Researcher: A phenylalanine on one of the target's helices sits amid the site, with a short strand to one side and a lysine-rich helix to the other. The target is a putative DNA helicase from Bacillales, possibly just one domain, and the binder is a nanobody, numbered sequentially along its chain.

Target sequence: MSKQSIVTQQFFKDLFQLSKKEQKQVAKTIKLMEQDITHPSLNCHAVKGTPYHEVYVNMDIRIIFEFNEDLYVLFRAVHHDMLDRL

Starting nanobody: QVQLQESGGGLVQAGGSLKLSCTASGLTFRLYTMGWFRQIARKKREFVASIFPYDGSTNYLDSVKGRFIISRDDAKNTLYLQMNSLKPEDTAVYYCAAGLGKGVLTAEDEYDYWGQGTQVTVSS

A model of the two together, with the target as the first chain:
Amino acid sequence: MSKQSIVTQQFFKDLFQLSKKEQKQVAKTIKLMEQDITHPSLNCHAVKGTPYHEVYVNMDIRIIFEFNEDLYVLFRAVHHDMLDRL
Amino acid sequence: QVQLQESGGGLVQAGGSLKLSCTASGLTFRLYTMGWFRQIARKKREFVASIFPYDGSTNYLDSVKGRFIISRDDAKNTLYLQMNSLKPEDTAVYYCAAGLGKGVLTAEDEYDYWGQGTQVTVSS
């Protein structure tokens, strides 16, 4: 059973700062998350010290999200070096 | 595989109404701007209406404003076009389209995925 996701305002702001190609990659990654969050290419894991999780879109872009019982709540779509500057 | 499937076209008398549907699969529908285009025989496809995913803001071709209503149901992955007060000049093949991007997507090349089209014929 696939899960659905909720897209936050900040996630849309992040998305529209990415190139069109990167936006398509993000959209495909969300589809894969909704089908199978355990897929190896997602590399889904907890973000240490936070209630958040992340998945890999590619070598550079990450989706930051939170599990809800039946949903994913998508907060950020950012280049991974931005995460290092928190 | 992304698929967009239009339905609801047909023959209707001038002044009548018709509601088109477009069911989407294989994409994360709620991220996409959805649009309707139409093609009158041997002419370039023209923009009809679009609806932005986040806030539901809409844009319409001037000649259909007040007569056509675009809407979306993200839970059902479905786009709609309610067409009222139909005129013979509305006769066309209507296409569902999906694209990523901020704001008003009115140009054909801003949309990545297209349906097969559904014929709407308005008789006088």

How do they meet?

Modeller: That residue is the target's Phe12, touched by the binder's Leu31 in CDR1 and Pro53 and Tyr54 in CDR2. CDR1 also reaches the strand, while CDR3 lies against the target's Phe16, Lys20, Gln23 and Lys24. All structures and effects here are computer predictions, with no experimental confirmation. Each candidate carries substitutions in the binder and is compared with the baseline, the best design so far.

Researcher: What happens with Y32F and G101N?

Modeller: The pair is computed to be strongly unfavorable. Tyr32 in CDR1 only grazes the target's Ala27, as Gly101 in CDR3 does its Phe16 and Gln23. The candidate has no reliable pose, so either the missing hydroxyl or the added side chain could be responsible.

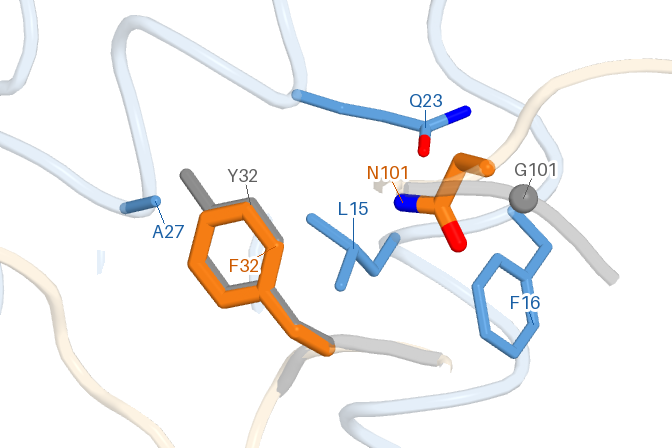
Y32F and G101N near the target's Phe16, Gln23 and Ala27, with old side chains gray, new ones orange and target residues blue. Dashes in these pictures mark polar contacts in a single prediction; a bond that most other predictions lack is treated as absent in the text.

Researcher: And G26Y with R30H, both in CDR1?

Modeller: These are computed to be favorable, and become the baseline. His30 gives up arginine's salt bridge to the target's Glu34, but keeps the hydrogen bond to Ser5 and rests against both Ser5 and Val7. Tyr26, like the glycine, hardly touches the target's Lys31. The binder's Leu27 gains a backbone hydrogen bond to Lys31, and its Leu31 now reaches the target's Leu15 and Ile30. The loop may seat better, though neither substitution can be credited alone.

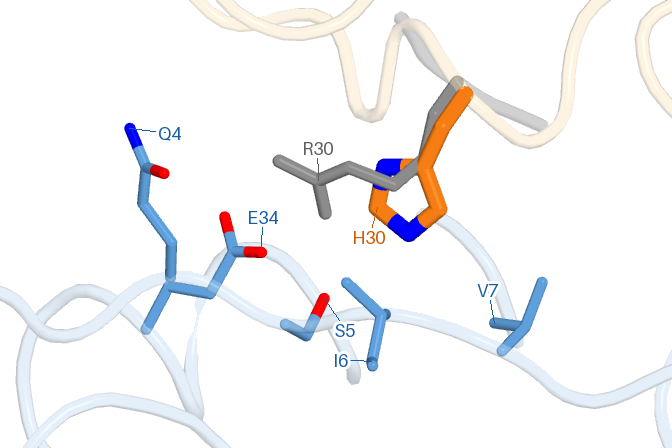
R30H beside the target's Ser5, Val7 and Glu34.

Researcher: What about L31I and K102G?

Modeller: This candidate is also computed to be favorable, so both carry forward. Ile31 stays on the target's nonpolar Phe12, Leu15 and Ala27, but loses Val7 and Ile30 in this structure. In CDR3, Gly102 gives up most of lysine's contact with the target's Phe16. With less packing, the contacts don't explain the gain.

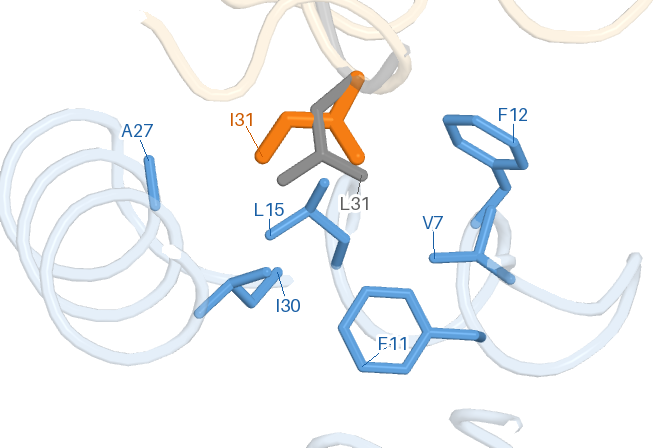
L31I among the target's Val7, Phe12, Leu15, Ala27 and Ile30.

Researcher: Suppose we take Y26G with G102F.

Modeller: That is computed to be very unfavorable, with no dependable placement. Tyr26 and Gly102 only brush the target's Lys31 and Phe16, respectively. Both glycine at 26 and a long lysine at 102 occur in the well-placed starting design, but a rigid ring at 102 might be harder to accommodate.

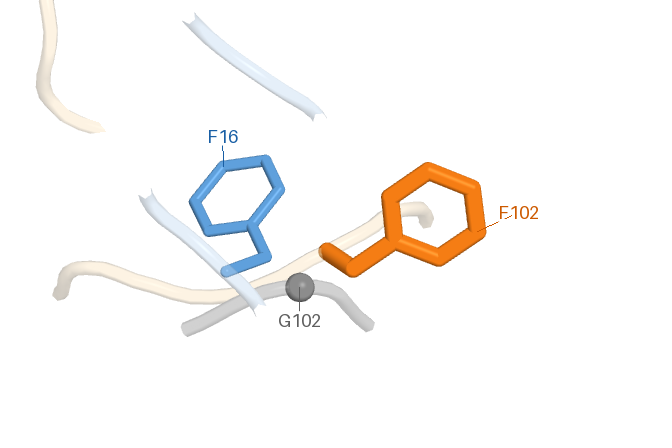
G102F next to the target's Phe16.

Researcher: How do I31L and L100V fare?

Modeller: Together they are computed to be sharply unfavorable. Leu31 touches the target's Phe12 and Ile30, losing Leu15 and Ala27. In CDR3, Leu100 lies along the target's Lys20, Gln23 and Lys24, with a backbone hydrogen bond to Lys20; the shorter valine retains only Gln23. The binder's Gly101 gains a backbone bond to Gln23, but Leu27, Thr28 and His30 in CDR1 lose hydrogen bonds. Since leucine at 31 serves in earlier baselines, valine is the likelier suspect.

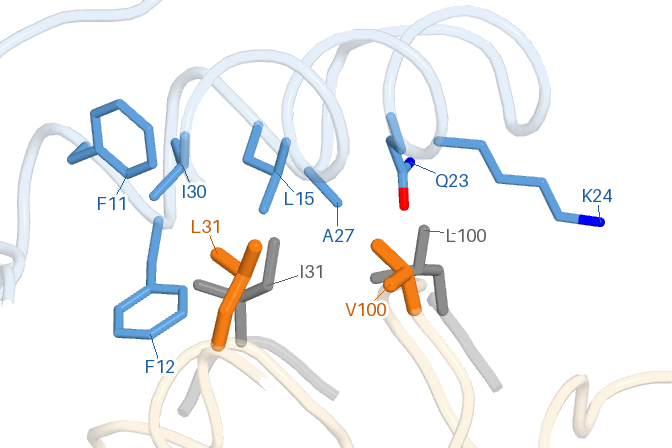
I31L and L100V with the target's Phe12, Leu15, Gln23, Lys24 and Ile30.

Researcher: What do L27E and L100D do?

Modeller: They are computed to be highly unfavorable. Acids near the target's lysines might seem complementary, but no credible pose emerges. Leu27 bonds to the target's Lys31 through its backbone, and Leu100 offers a nonpolar surface that aspartate probably cannot replace.

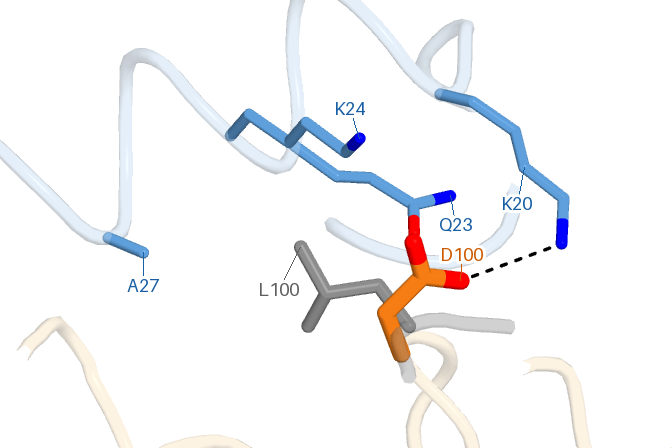
L100D near the target's Lys20, Gln23 and Lys24.

Researcher: And L27W with G101V?

Modeller: A large unfavorable effect is computed, and the placement is uncertain. Both add bulk, one where Leu27's backbone meets the target's Lys31, the other where Gly101 skims its Phe16 and Gln23. Both candidates that replace Gly101 fare poorly, hinting at limited room, though each has a second substitution.

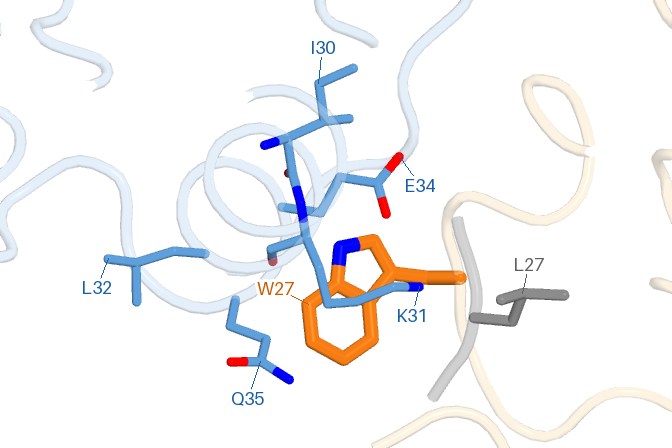
L27W near the target's Ile30, Lys31 and Glu34.

Researcher: What about F52R and Y54D in CDR2?

Modeller: This pair is computed to be strongly favorable and enters the baseline. Arg52 largely lets go of the target's Phe16, which Phe52 rests on. Where Tyr54 leans on the target's Gln9 and Phe12, Asp54 makes a backbone hydrogen bond to Gln9 and touches both Phe12 and Phe16. In CDR3, Gly101 gains a backbone bond to the target's Gln23 as Leu100 loses its bond to Lys20. Removing the rings may let the loop settle closer, but the individual contributions are unresolved.

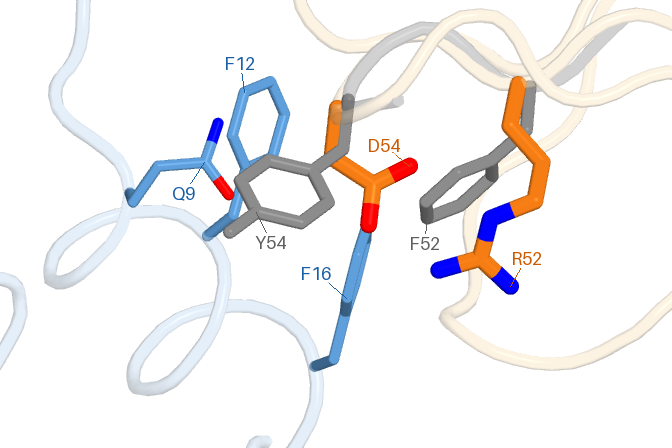
F52R and Y54D facing the target's Gln9, Phe12 and Phe16.

Researcher: How does P53T with D54Y compare?

Modeller: It is computed to be markedly unfavorable. Thr53 adds the target's Phe16 to proline's contact with Phe12, and Tyr54 touches both rings. However, the backbone hydrogen bonds from position 54 to the target's Gln9 and from Gly101 to its Gln23 disappear. Extra packing apparently cannot compensate, and losing proline may also loosen the loop.

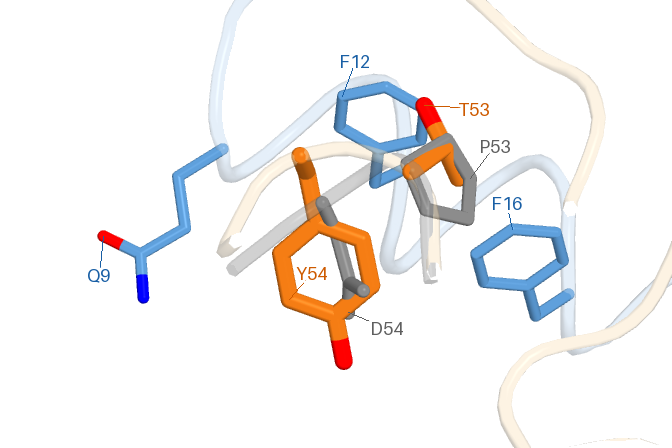
P53T and D54Y beside the target's Gln9, Phe12 and Phe16.

Researcher: And L27Y with H30Y?

Modeller: The effect is computed to be very unfavorable. Tyr27 loses the backbone bond to the target's Lys31. Tyr30 keeps Val7 and hydrogen-bonds to Glu34, but abandons histidine's bonds to the side chain and backbone of the target's Ser5. The binder's Thr28 loses its bond to Ala27, and Ile31 slips off the target's Val7 and Ile30, which it reaches in the current baseline. The larger rings seem to displace CDR1.

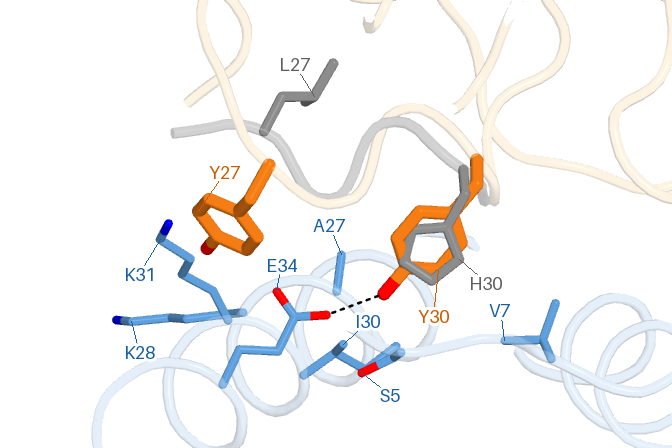
L27Y and H30Y near the target's Ser5, Val7, Lys31 and Glu34.

Researcher: What follows from Y26W and D112S?

Modeller: They are computed to be strongly unfavorable, leaving no trustworthy pose. Tyr26 has little contact to lose, whereas Asp112 in CDR3 forms salt bridges with the target's Lys20 and Lys24. Serine lacks that charge, which makes it the more plausible cause.

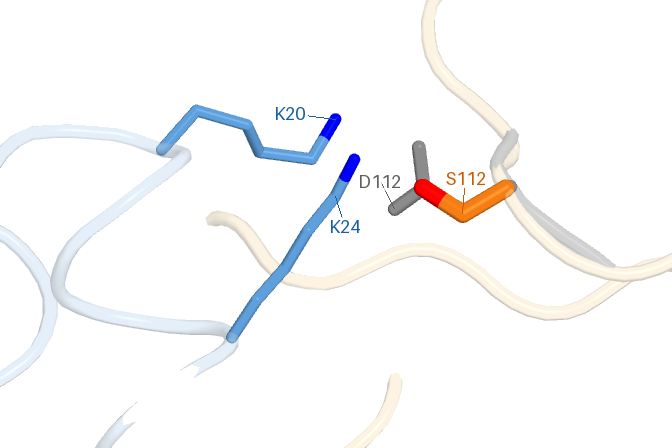
D112S opposite the target's Lys20 and Lys24.

Researcher: What about prolines, D54P and L100P?

Modeller: That candidate is computed to be severely unfavorable and cannot be placed reliably. Proline restricts the backbone and has no amide hydrogen. It could disturb Asp54's backbone bond to the target's Gln9, or the fit of position 100 along the target's Lys20, Gln23 and Lys24.

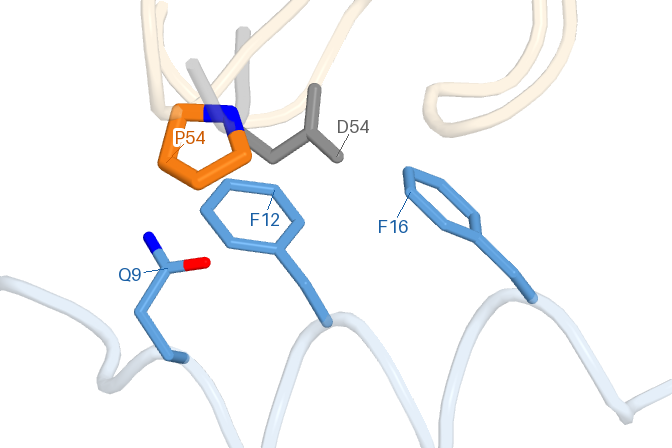
D54P by the target's Gln9, Phe12 and Phe16.

Researcher: And D54E with D112L?

Modeller: These too are computed to be highly unfavorable, without a convincing pose. Glutamate keeps the charge but lengthens the side chain beside the target's Phe12 and Phe16. Leucine cannot form salt bridges with the target's lysines, so this result may say little about glutamate.

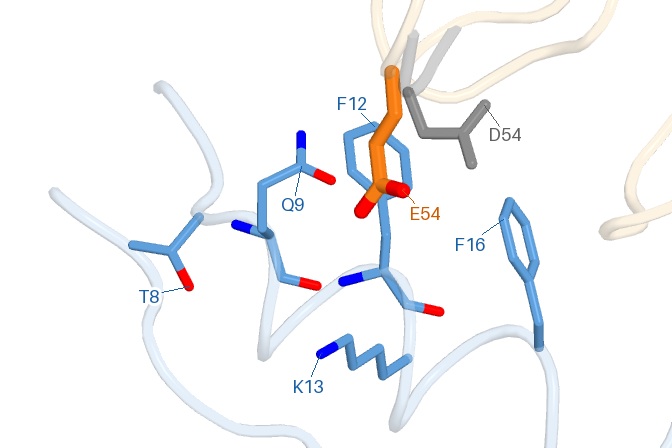
D54E near the target's Gln9, Phe12, Lys13 and Phe16.

Researcher: How about R52H and D112Y?

Modeller: Computed to be very unfavorable, this pair also leaves the pose unsettled. Arg52 scarcely meets the target's Phe16, while tyrosine removes the charge facing its Lys20 and Lys24. Small polar, aliphatic and aromatic replacements of Asp112 all accompany large losses, suggesting the acid matters, although none is changed alone.

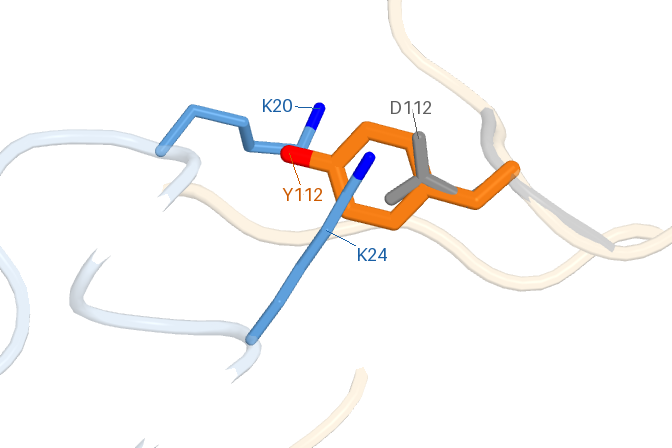
D112Y facing the target's Lys20 and Lys24.

Researcher: What is the effect of P53F and G102A?

Modeller: It is computed to be strongly unfavorable, with no clear placement. Pro53 fits against the target's Phe12, where a bigger, freely rotating ring may not suit. Alanine adds only a methyl near the target's Phe16, though it could restrict a turn that glycine allows.

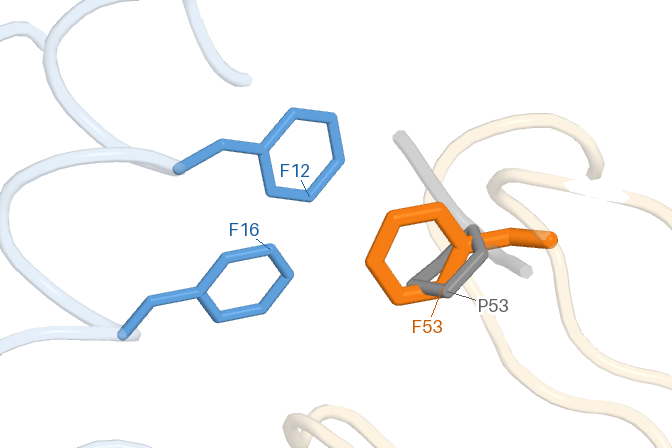
P53F beside the target's Phe12 and Phe16.

Researcher: And R52W with L100Y?

Modeller: A steeply unfavorable change is computed, and no pose is dependable. Tryptophan replaces an arginine that hardly reaches the target's Phe16, and tyrosine replaces the leucine fitted along its Lys20, Gln23 and Lys24. Crowding is possible at either position.

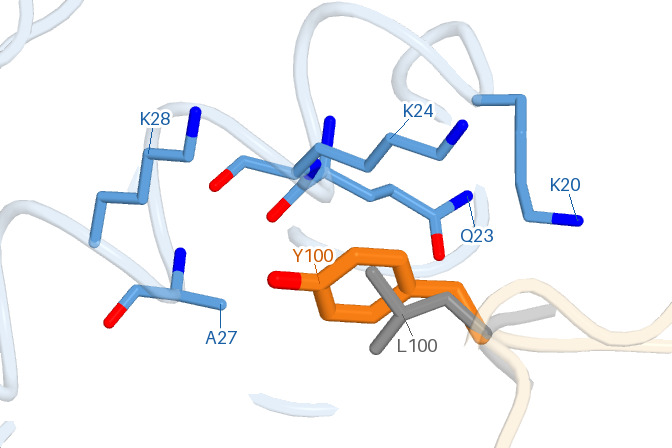
L100Y near the target's Lys20, Gln23, Lys24 and Ala27.

Researcher: What about T28L and L100I?

Modeller: They are computed to be unfavorable, though less drastically. Leu28 keeps the target's Ala27 and Ile30 and adds Lys31, but lacks the hydroxyl with which threonine bonds to Ala27's backbone. Ile100 regains a backbone bond to the target's Lys20 but loses Lys24. The backbone bond to Lys31 shifts from the binder's Leu27 to Tyr26, and Ile31 leaves the target's Leu15 and Ile30. Both loops appear to fit less snugly.

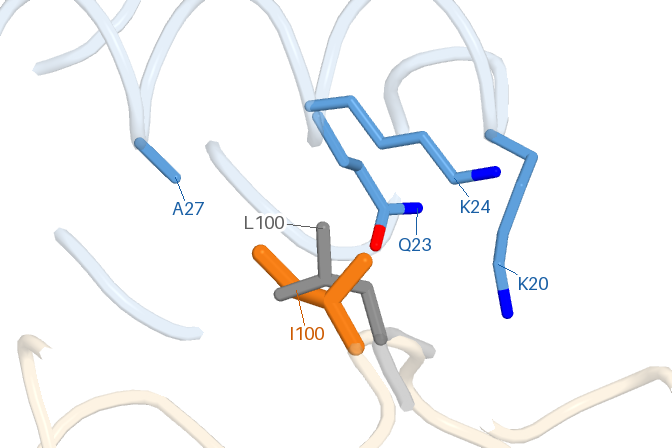
L100I along the target's Lys20, Gln23 and Lys24.

Researcher: And H30F with D54F?

Modeller: The combination is computed to be strongly unfavorable. Phe30 contacts the target's Ser5, Val7 and Ile30, but cannot make histidine's hydrogen bonds. Phe54 lies on the target's Thr8, Gln9 and Phe12, losing Phe16 and the backbone bond to Gln9. Leu100 recovers its bond to the target's Lys20, while Gly101 loses its bond to Gln23 and Ile31 loses Val7. Nonpolar contact again seems a poor trade for hydrogen bonds.

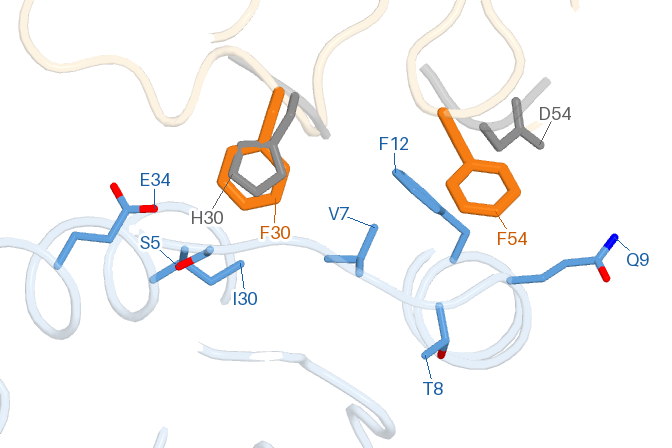
H30F and D54F with the target's Ser5, Val7, Gln9 and Phe12.

Researcher: Which design comes out best overall?

Modeller: The baseline carrying G26Y, R30H, L31I, F52R, Y54D and K102G. It is computed to be far more favorable than the start, with a confidently predicted interface.

Final nanobody: QVQLQESGGGLVQAGGSLKLSCTASYLTFHIYTMGWFRQIARKKREFVASIRPDDGSTNYLDSVKGRFIISRDDAKNTLYLQMNSLKPEDTAVYYCAAGLGGGVLTAEDEYDYWGQGTQVTVSS

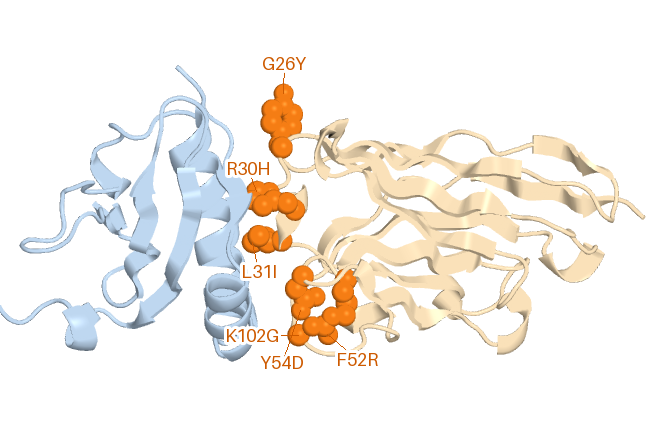
The final complex, with the target pale blue, the binder pale orange and side chains that differ from the start as orange spheres.

Researcher: What does this target want from a binder?

Modeller: The predictions favor compact nonpolar side chains bordered by hydrogen bonds. The binder's Ile31 covers the target's Val7, Phe12, Leu15, Ala27 and Ile30, with Pro53 also on Phe12. Around them, His30 bonds to the target's Ser5, Thr28 to its Ala27 backbone, and the backbones of Leu27 and Asp54 to its Lys31 and Gln9. In CDR3, they favor leucine at 100 along the lysine-rich helix, glycines at 101 and 102, and an acid at 112 facing the target's Lys20 and Lys24, with Glu110 adding a backbone bond to Lys20.

Because substitutions come in pairs, these preferences remain inferences. The predictions argue against tyrosine or phenylalanine at 30 and 54, extra bulk at 27, 53 and 101, replacing Leu100, and removing the charge at 112.